Mutational analysis of a minibinder against a GntR family regulator

The target was a DNA-binding GntR family transcriptional regulator from Hyphomicrobiales.

Target sequence: MAKDEILSTAPAEWLCPLERQPLAIQAAEKVRLAILEGHWRKGQRLPNEADLAKDLNVSRATLREAIGMLVFAGIVVRRQGSGSFIRKAI

Starting binder sequence: PPEEEDRPLSPPEWAVLAIGYVTYRAIVDFVEENLGGLLSREALERFEDRLLERLQAVAREMIREIRRRRQ

In silico complex, binder last:
Amino acid sequence: MAKDEILSTAPAEWLCPLERQPLAIQAAEKVRLAILEGHWRKGQRLPNEADLAKDLNVSRATLREAIGMLVFAGIVVRRQGSGSFIRKAI
Amino acid sequence: PPEEEDRPLSPPEWAVLAIGYVTYRAIVDFVEENLGGLLSREALERFEDRLLERLQAVAREMIREIRRRRQ
């Protein structure tokens, strides 16, 4: 097989398959950017998962993953029984 | 360096967050499926909050190190 020819090229890594970002990461990035651009203020409540998923044209499961990443990043805070709110950037 | 919080996250930084979230979900799902009938909702929520805080601390340090090594 011709694997040696791939390794002989100085930017052989440029021939590696491009990684497609999972939809959940794309959604998380869109929400993060909206926060940075000021479309939601610090402390503001985000729409619930069902409404936000419709707005972003993603499944509810995908959006749950995206918001979970933002909660994990400390950008969003979940409050018991109340939903998700904007915190501050990391 | 003042502007790091406003920068887009790099692919390895997103990977840290995604791995952290998957780890958090896996542990929470396991506990809820196997111990959810034995623990109160309050105990489960406290466990989940504490787990989240600990994993966030680890992810923060990993992201700081990624950024430091790229400088």

All structures were computer models, and every effect on binding was predicted from them rather than measured.

1. The first round tested L17Y in helix 1 of the binder, where leucine lay against target F72 and A73. The modelled interaction became much stronger, and the variant became the running best. Tyrosine kept both partners, but the pose shifted: binder P8 reached target L36, and binder L9 met target I90, also forming a backbone hydrogen bond with it. Binder W14 and A59 left target I25 and F72, respectively. The gain may have owed as much to this repositioning as to the larger ring.

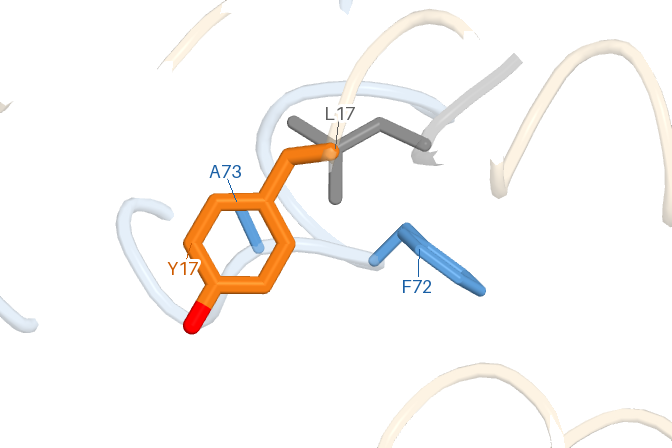
L17Y beside target F72 and A73, with the old side chain gray, the new one orange and target residues blue. Only one of the repeated predictions is pictured each time, with dashes for its possible hydrogen bonds; a bond that most other predictions lack is treated as absent in the text.

2. V22E replaced a helix 1 valine that only grazed target M69. This greatly weakened the modelled interaction. No reliable pose emerged, though a carboxylate may be costly to bury beside a nonpolar methionine.

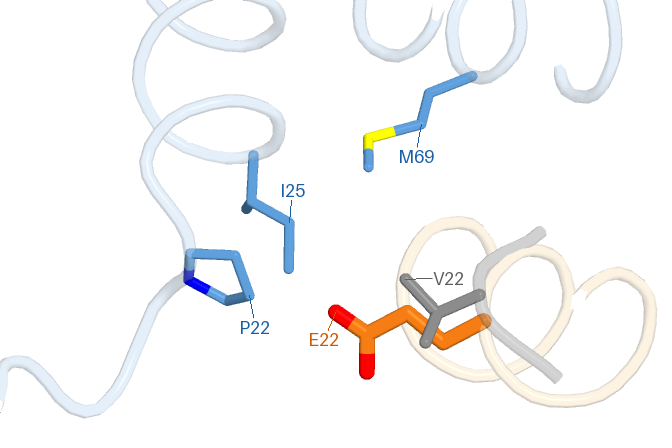
V22E overlaid on the earlier design's pose, with target P22, I25 and M69.

3. In helix 2, Q56A removed a glutamine that rested on target F72 and hydrogen-bonded to its backbone. The modelled interaction was much weaker than that of the running best. Alanine still touched F72, but its methyl group cannot form a hydrogen bond, which probably accounted for the loss.

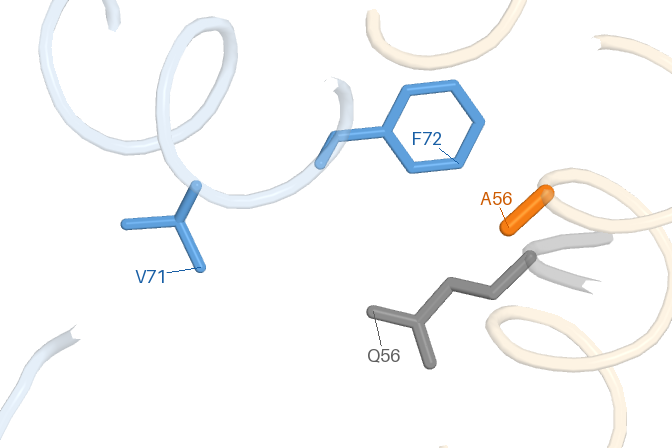
Q56A with target V71 and F72.

4. L9M altered the binder's N-terminal loop, where leucine held target I90 through packing and a hydrogen bond between backbones. A large drop in modelled strength followed. Methionine merely brushed target E29 and R32, and binder P8 lost target L36. Leucine's branched shape may have seated the loop in a way that the more flexible methionine could not.

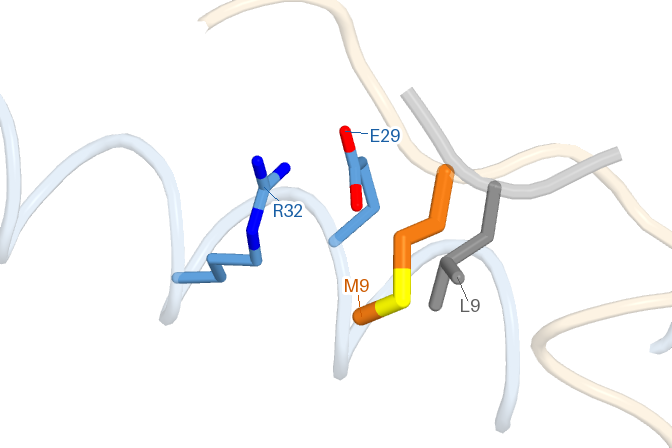
L9M with target E29 and R32, the old binder overlaid on the new pose.

5. W14N exchanged the helix 1 tryptophan, which now nestled among target A28, R32, M69 and L70, for a small polar residue. The modelled interaction weakened sharply, and the binder could not be placed with confidence. Asparagine presumably left uncovered much of the nonpolar surface that the indole had buried.

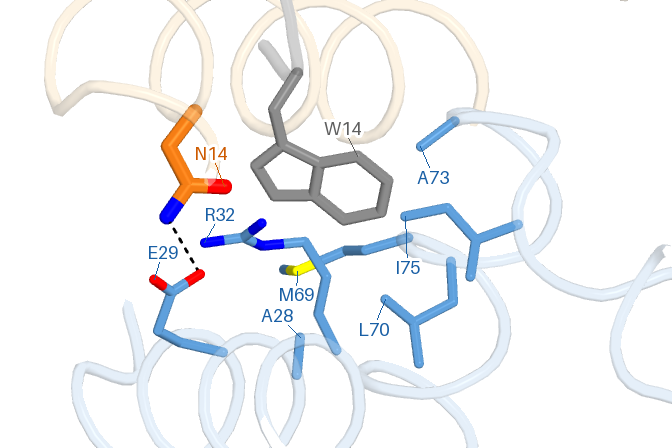
W14N with target A28, E29, R32, M69, L70, A73 and I75.

6. Y21K changed a helix 1 tyrosine that spanned target E65, G68, M69 and F72. The result was a far weaker modelled interaction, with no dependable pose. Although lysine could in principle pair with E65, this largely nonpolar patch seemed to favor a flat ring over a flexible, charged chain.

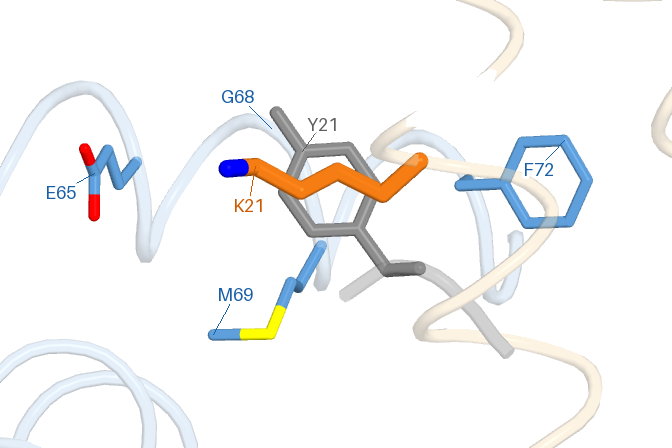
Y21K with target E65, G68, M69 and F72.

7. D6E lengthened an acidic loop residue that had only glancing contact with target A89 and I90. The modelled interaction was essentially unchanged, and the mutation was not kept. Glutamate formed a salt bridge with target K42 and lay against target K88 and I90. Such contacts may add little where water competes for the charges and a mobile side chain must become ordered.

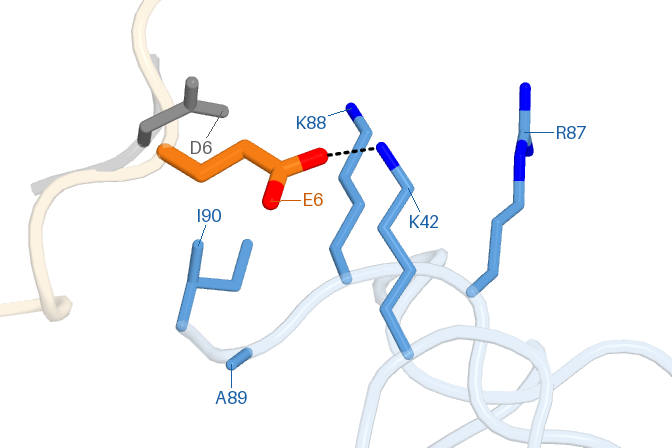
D6E with target K42, R87, K88, A89 and I90.

8. E5D shortened the neighboring loop residue, which scarcely reached target I90. Modelled strength held about level, leaving the running best in place. Aspartate had no persistent target contact, while a salt bridge appeared elsewhere, between binder R25 and target E65. Position 5 was probably too peripheral for this conservative exchange to matter.

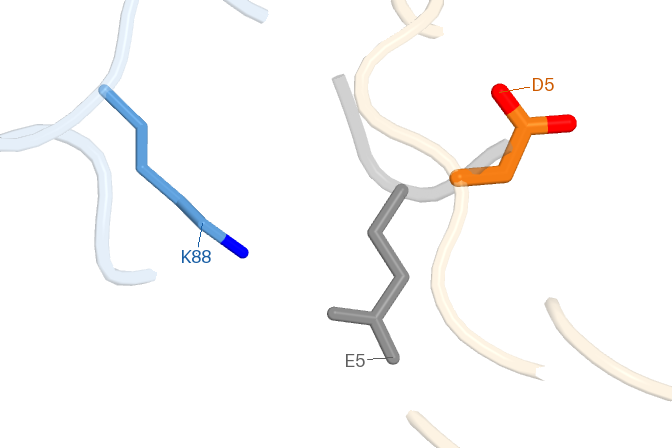
E5D with target K88.

9. L55M replaced a helix 2 leucine that leaned on target F72. It made no appreciable difference to the modelled interaction, so leucine stayed. Methionine maintained the contact, suggesting that an unbranched nonpolar chain with enough reach could serve about equally well.

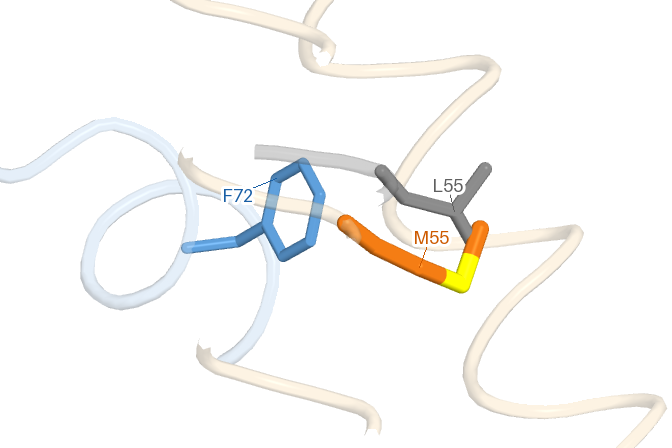
L55M with target F72.

10. One helical turn away, L52W enlarged another binder leucine in contact with target F72. The modelled interaction grew stronger, and the mutation joined L17Y in the running best. Tryptophan covered target V71 as well as F72, so its broad ring probably buried more of this hydrophobic patch.

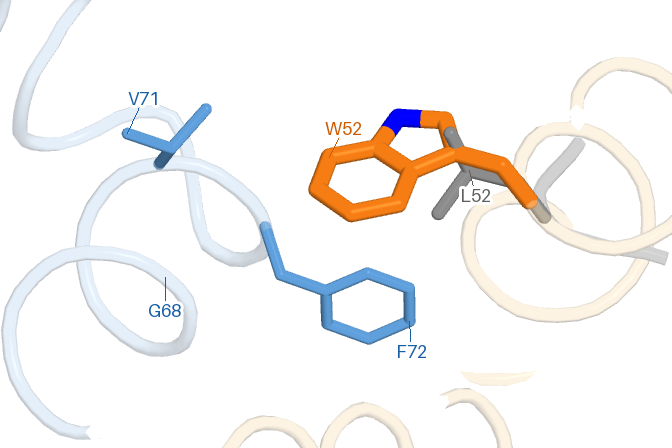
L52W with target G68, V71 and F72.

11. L55I swapped the binder leucine at position 55, still against target F72, for its isomer. Compared with the new running best, the modelled interaction was much weaker. Isoleucine retained the F72 contact, but the backbone hydrogen bond between binder L9 and target I90 disappeared. Unlike leucine and methionine, isoleucine branches at the beta carbon, which may have disturbed helix packing and, indirectly, the loop.

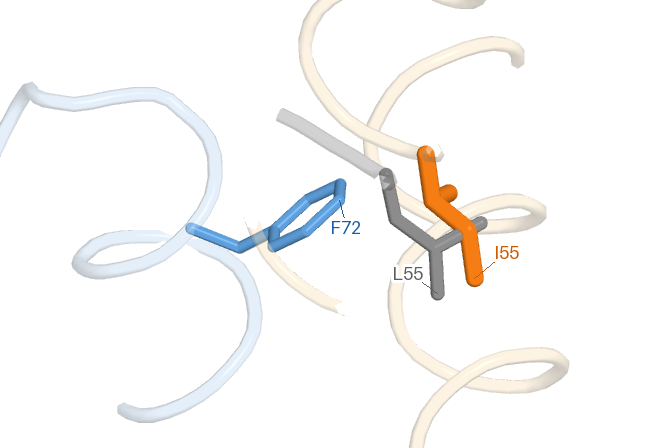
L55I with target F72.

12. W14Y put a smaller aromatic residue in place of the binder tryptophan, which contacted target A28, R32, M69 and L70 and hydrogen-bonded to target E29. The modelled interaction lost much of its strength. Tyrosine touched target R32, L70, A73 and I75 and lacked the E29 bond, while binder P8 and L9 let go of target L36 and I90. Together with W14N, this suggested that the site favored the indole's particular size and shape, and that aromatic character alone was insufficient.

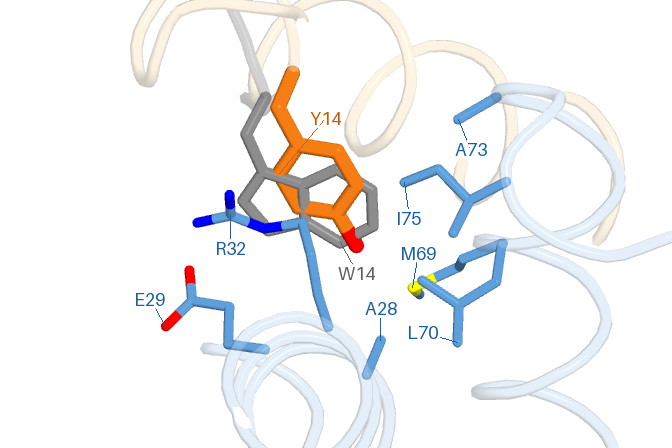
W14Y with target A28, E29, R32, M69, L70, A73 and I75.

13. L55V shortened the helix 2 side chain adjoining target F72. This round gave a far weaker modelled interaction. Valine still reached F72, yet binder L9 lost both its packing and its backbone hydrogen bond with target I90. The parallel with isoleucine pointed to beta branching, which helices generally disfavor, as a likelier cause than size alone.

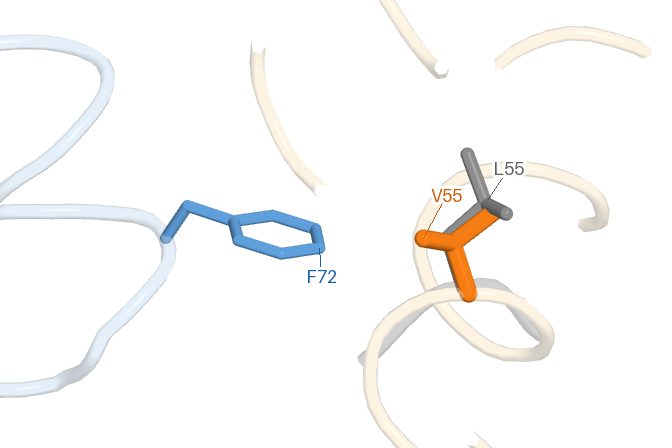
L55V with target F72.

14. Y17E introduced an acid in helix 1, where tyrosine sat against target F72 and A73. The modelled strength fell steeply. Glutamate kept only A73, and binder L9 lost both its contacts with target I90, although binder R60 gained a hydrogen bond to the backbone of target F72. Leucine and tyrosine had each offered F72 a nonpolar surface, for which a charged side chain was probably a poor substitute.

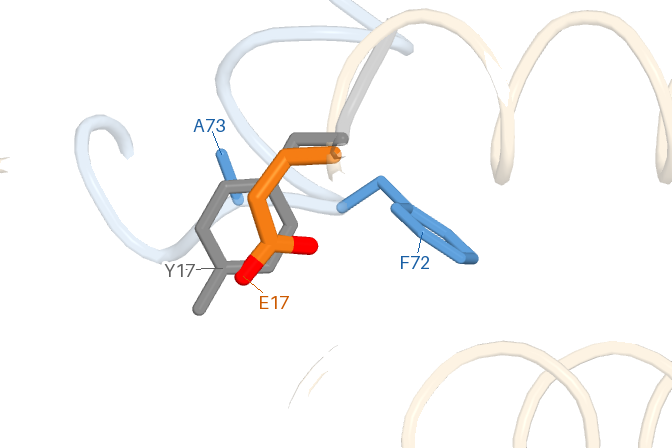
Y17E with target F72 and A73.

15. G20D added a charged side chain at a helix 1 glycine that lay just within reach of target F72. The modelled interaction became far weaker, and the binder's placement was uncertain. Glycine may have left room for the phenyl ring, whereas aspartate would bring both bulk and charge.

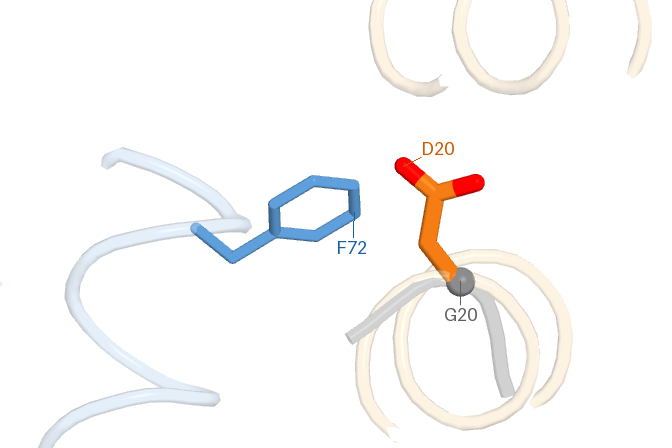
G20D overlaid on the earlier design's pose, with target F72.

16. P8A replaced the loop proline that rested against target L36. A large weakening of the modelled interaction resulted. Alanine only skimmed target I90, and binder L9 lost its backbone hydrogen bond to that residue. The proline ring likely both covered L36 and stiffened the loop in a shape suited to that bond.

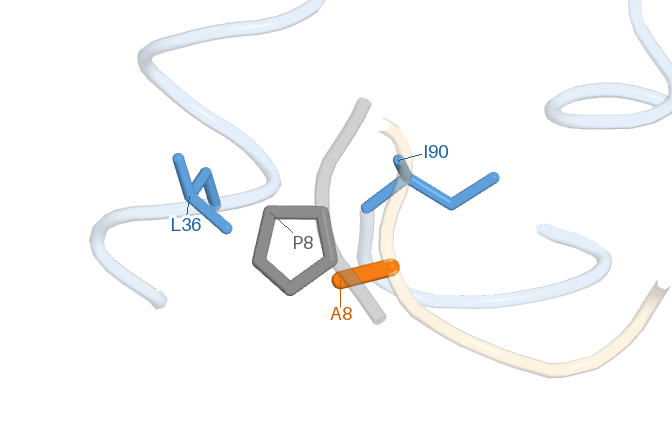
P8A with target L36 and I90.

The best design overall came from round 10 and carried L17Y and L52W. Its interface was predicted with confidence, and its modelled interaction was much stronger than that of the starting binder.

Final binder sequence: PPEEEDRPLSPPEWAVYAIGYVTYRAIVDFVEENLGGLLSREALERFEDRLWERLQAVAREMIREIRRRRQ

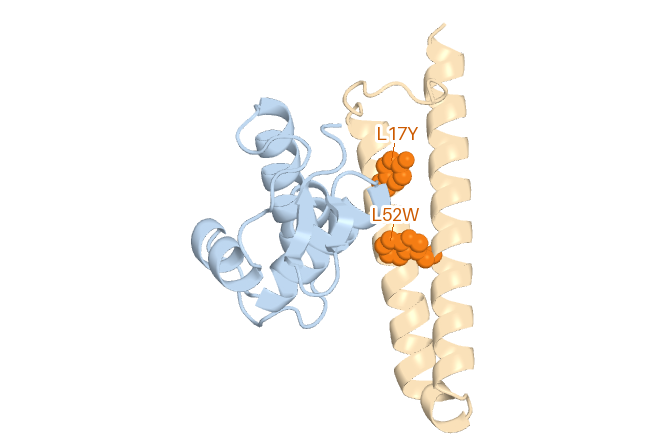
The final complex, with the target pale blue, the binder pale orange and the side chains from L17Y and L52W as orange spheres.

The predictions favored a binder that surrounded target F72 from both helices. On the binder, this meant tyrosine at 17, tryptophan at 52 extending to target V71, leucine or methionine at 55, and glutamine at 56 to hydrogen-bond to the F72 backbone. Binder W14 and Y21 covered the adjoining surface around target M69 with large rings, and even tyrosine could not stand in for W14. In the loop, the models preferred proline at 8 against target L36 and leucine at 9 against target I90, with a hydrogen bond joining the latter two backbones.

The predictions disfavored the charges tried at binder positions 17, 20, 21 and 22, smaller residues at 14 and 56, beta branching at 55, and the replacements tried at 8 and 9. Several weaker models had lost the L9 bond to target I90, even when the mutation lay in a helix. Exchanging one acid for the other at binder position 5 or 6 was tolerated, but the accompanying salt bridges brought no predicted gain.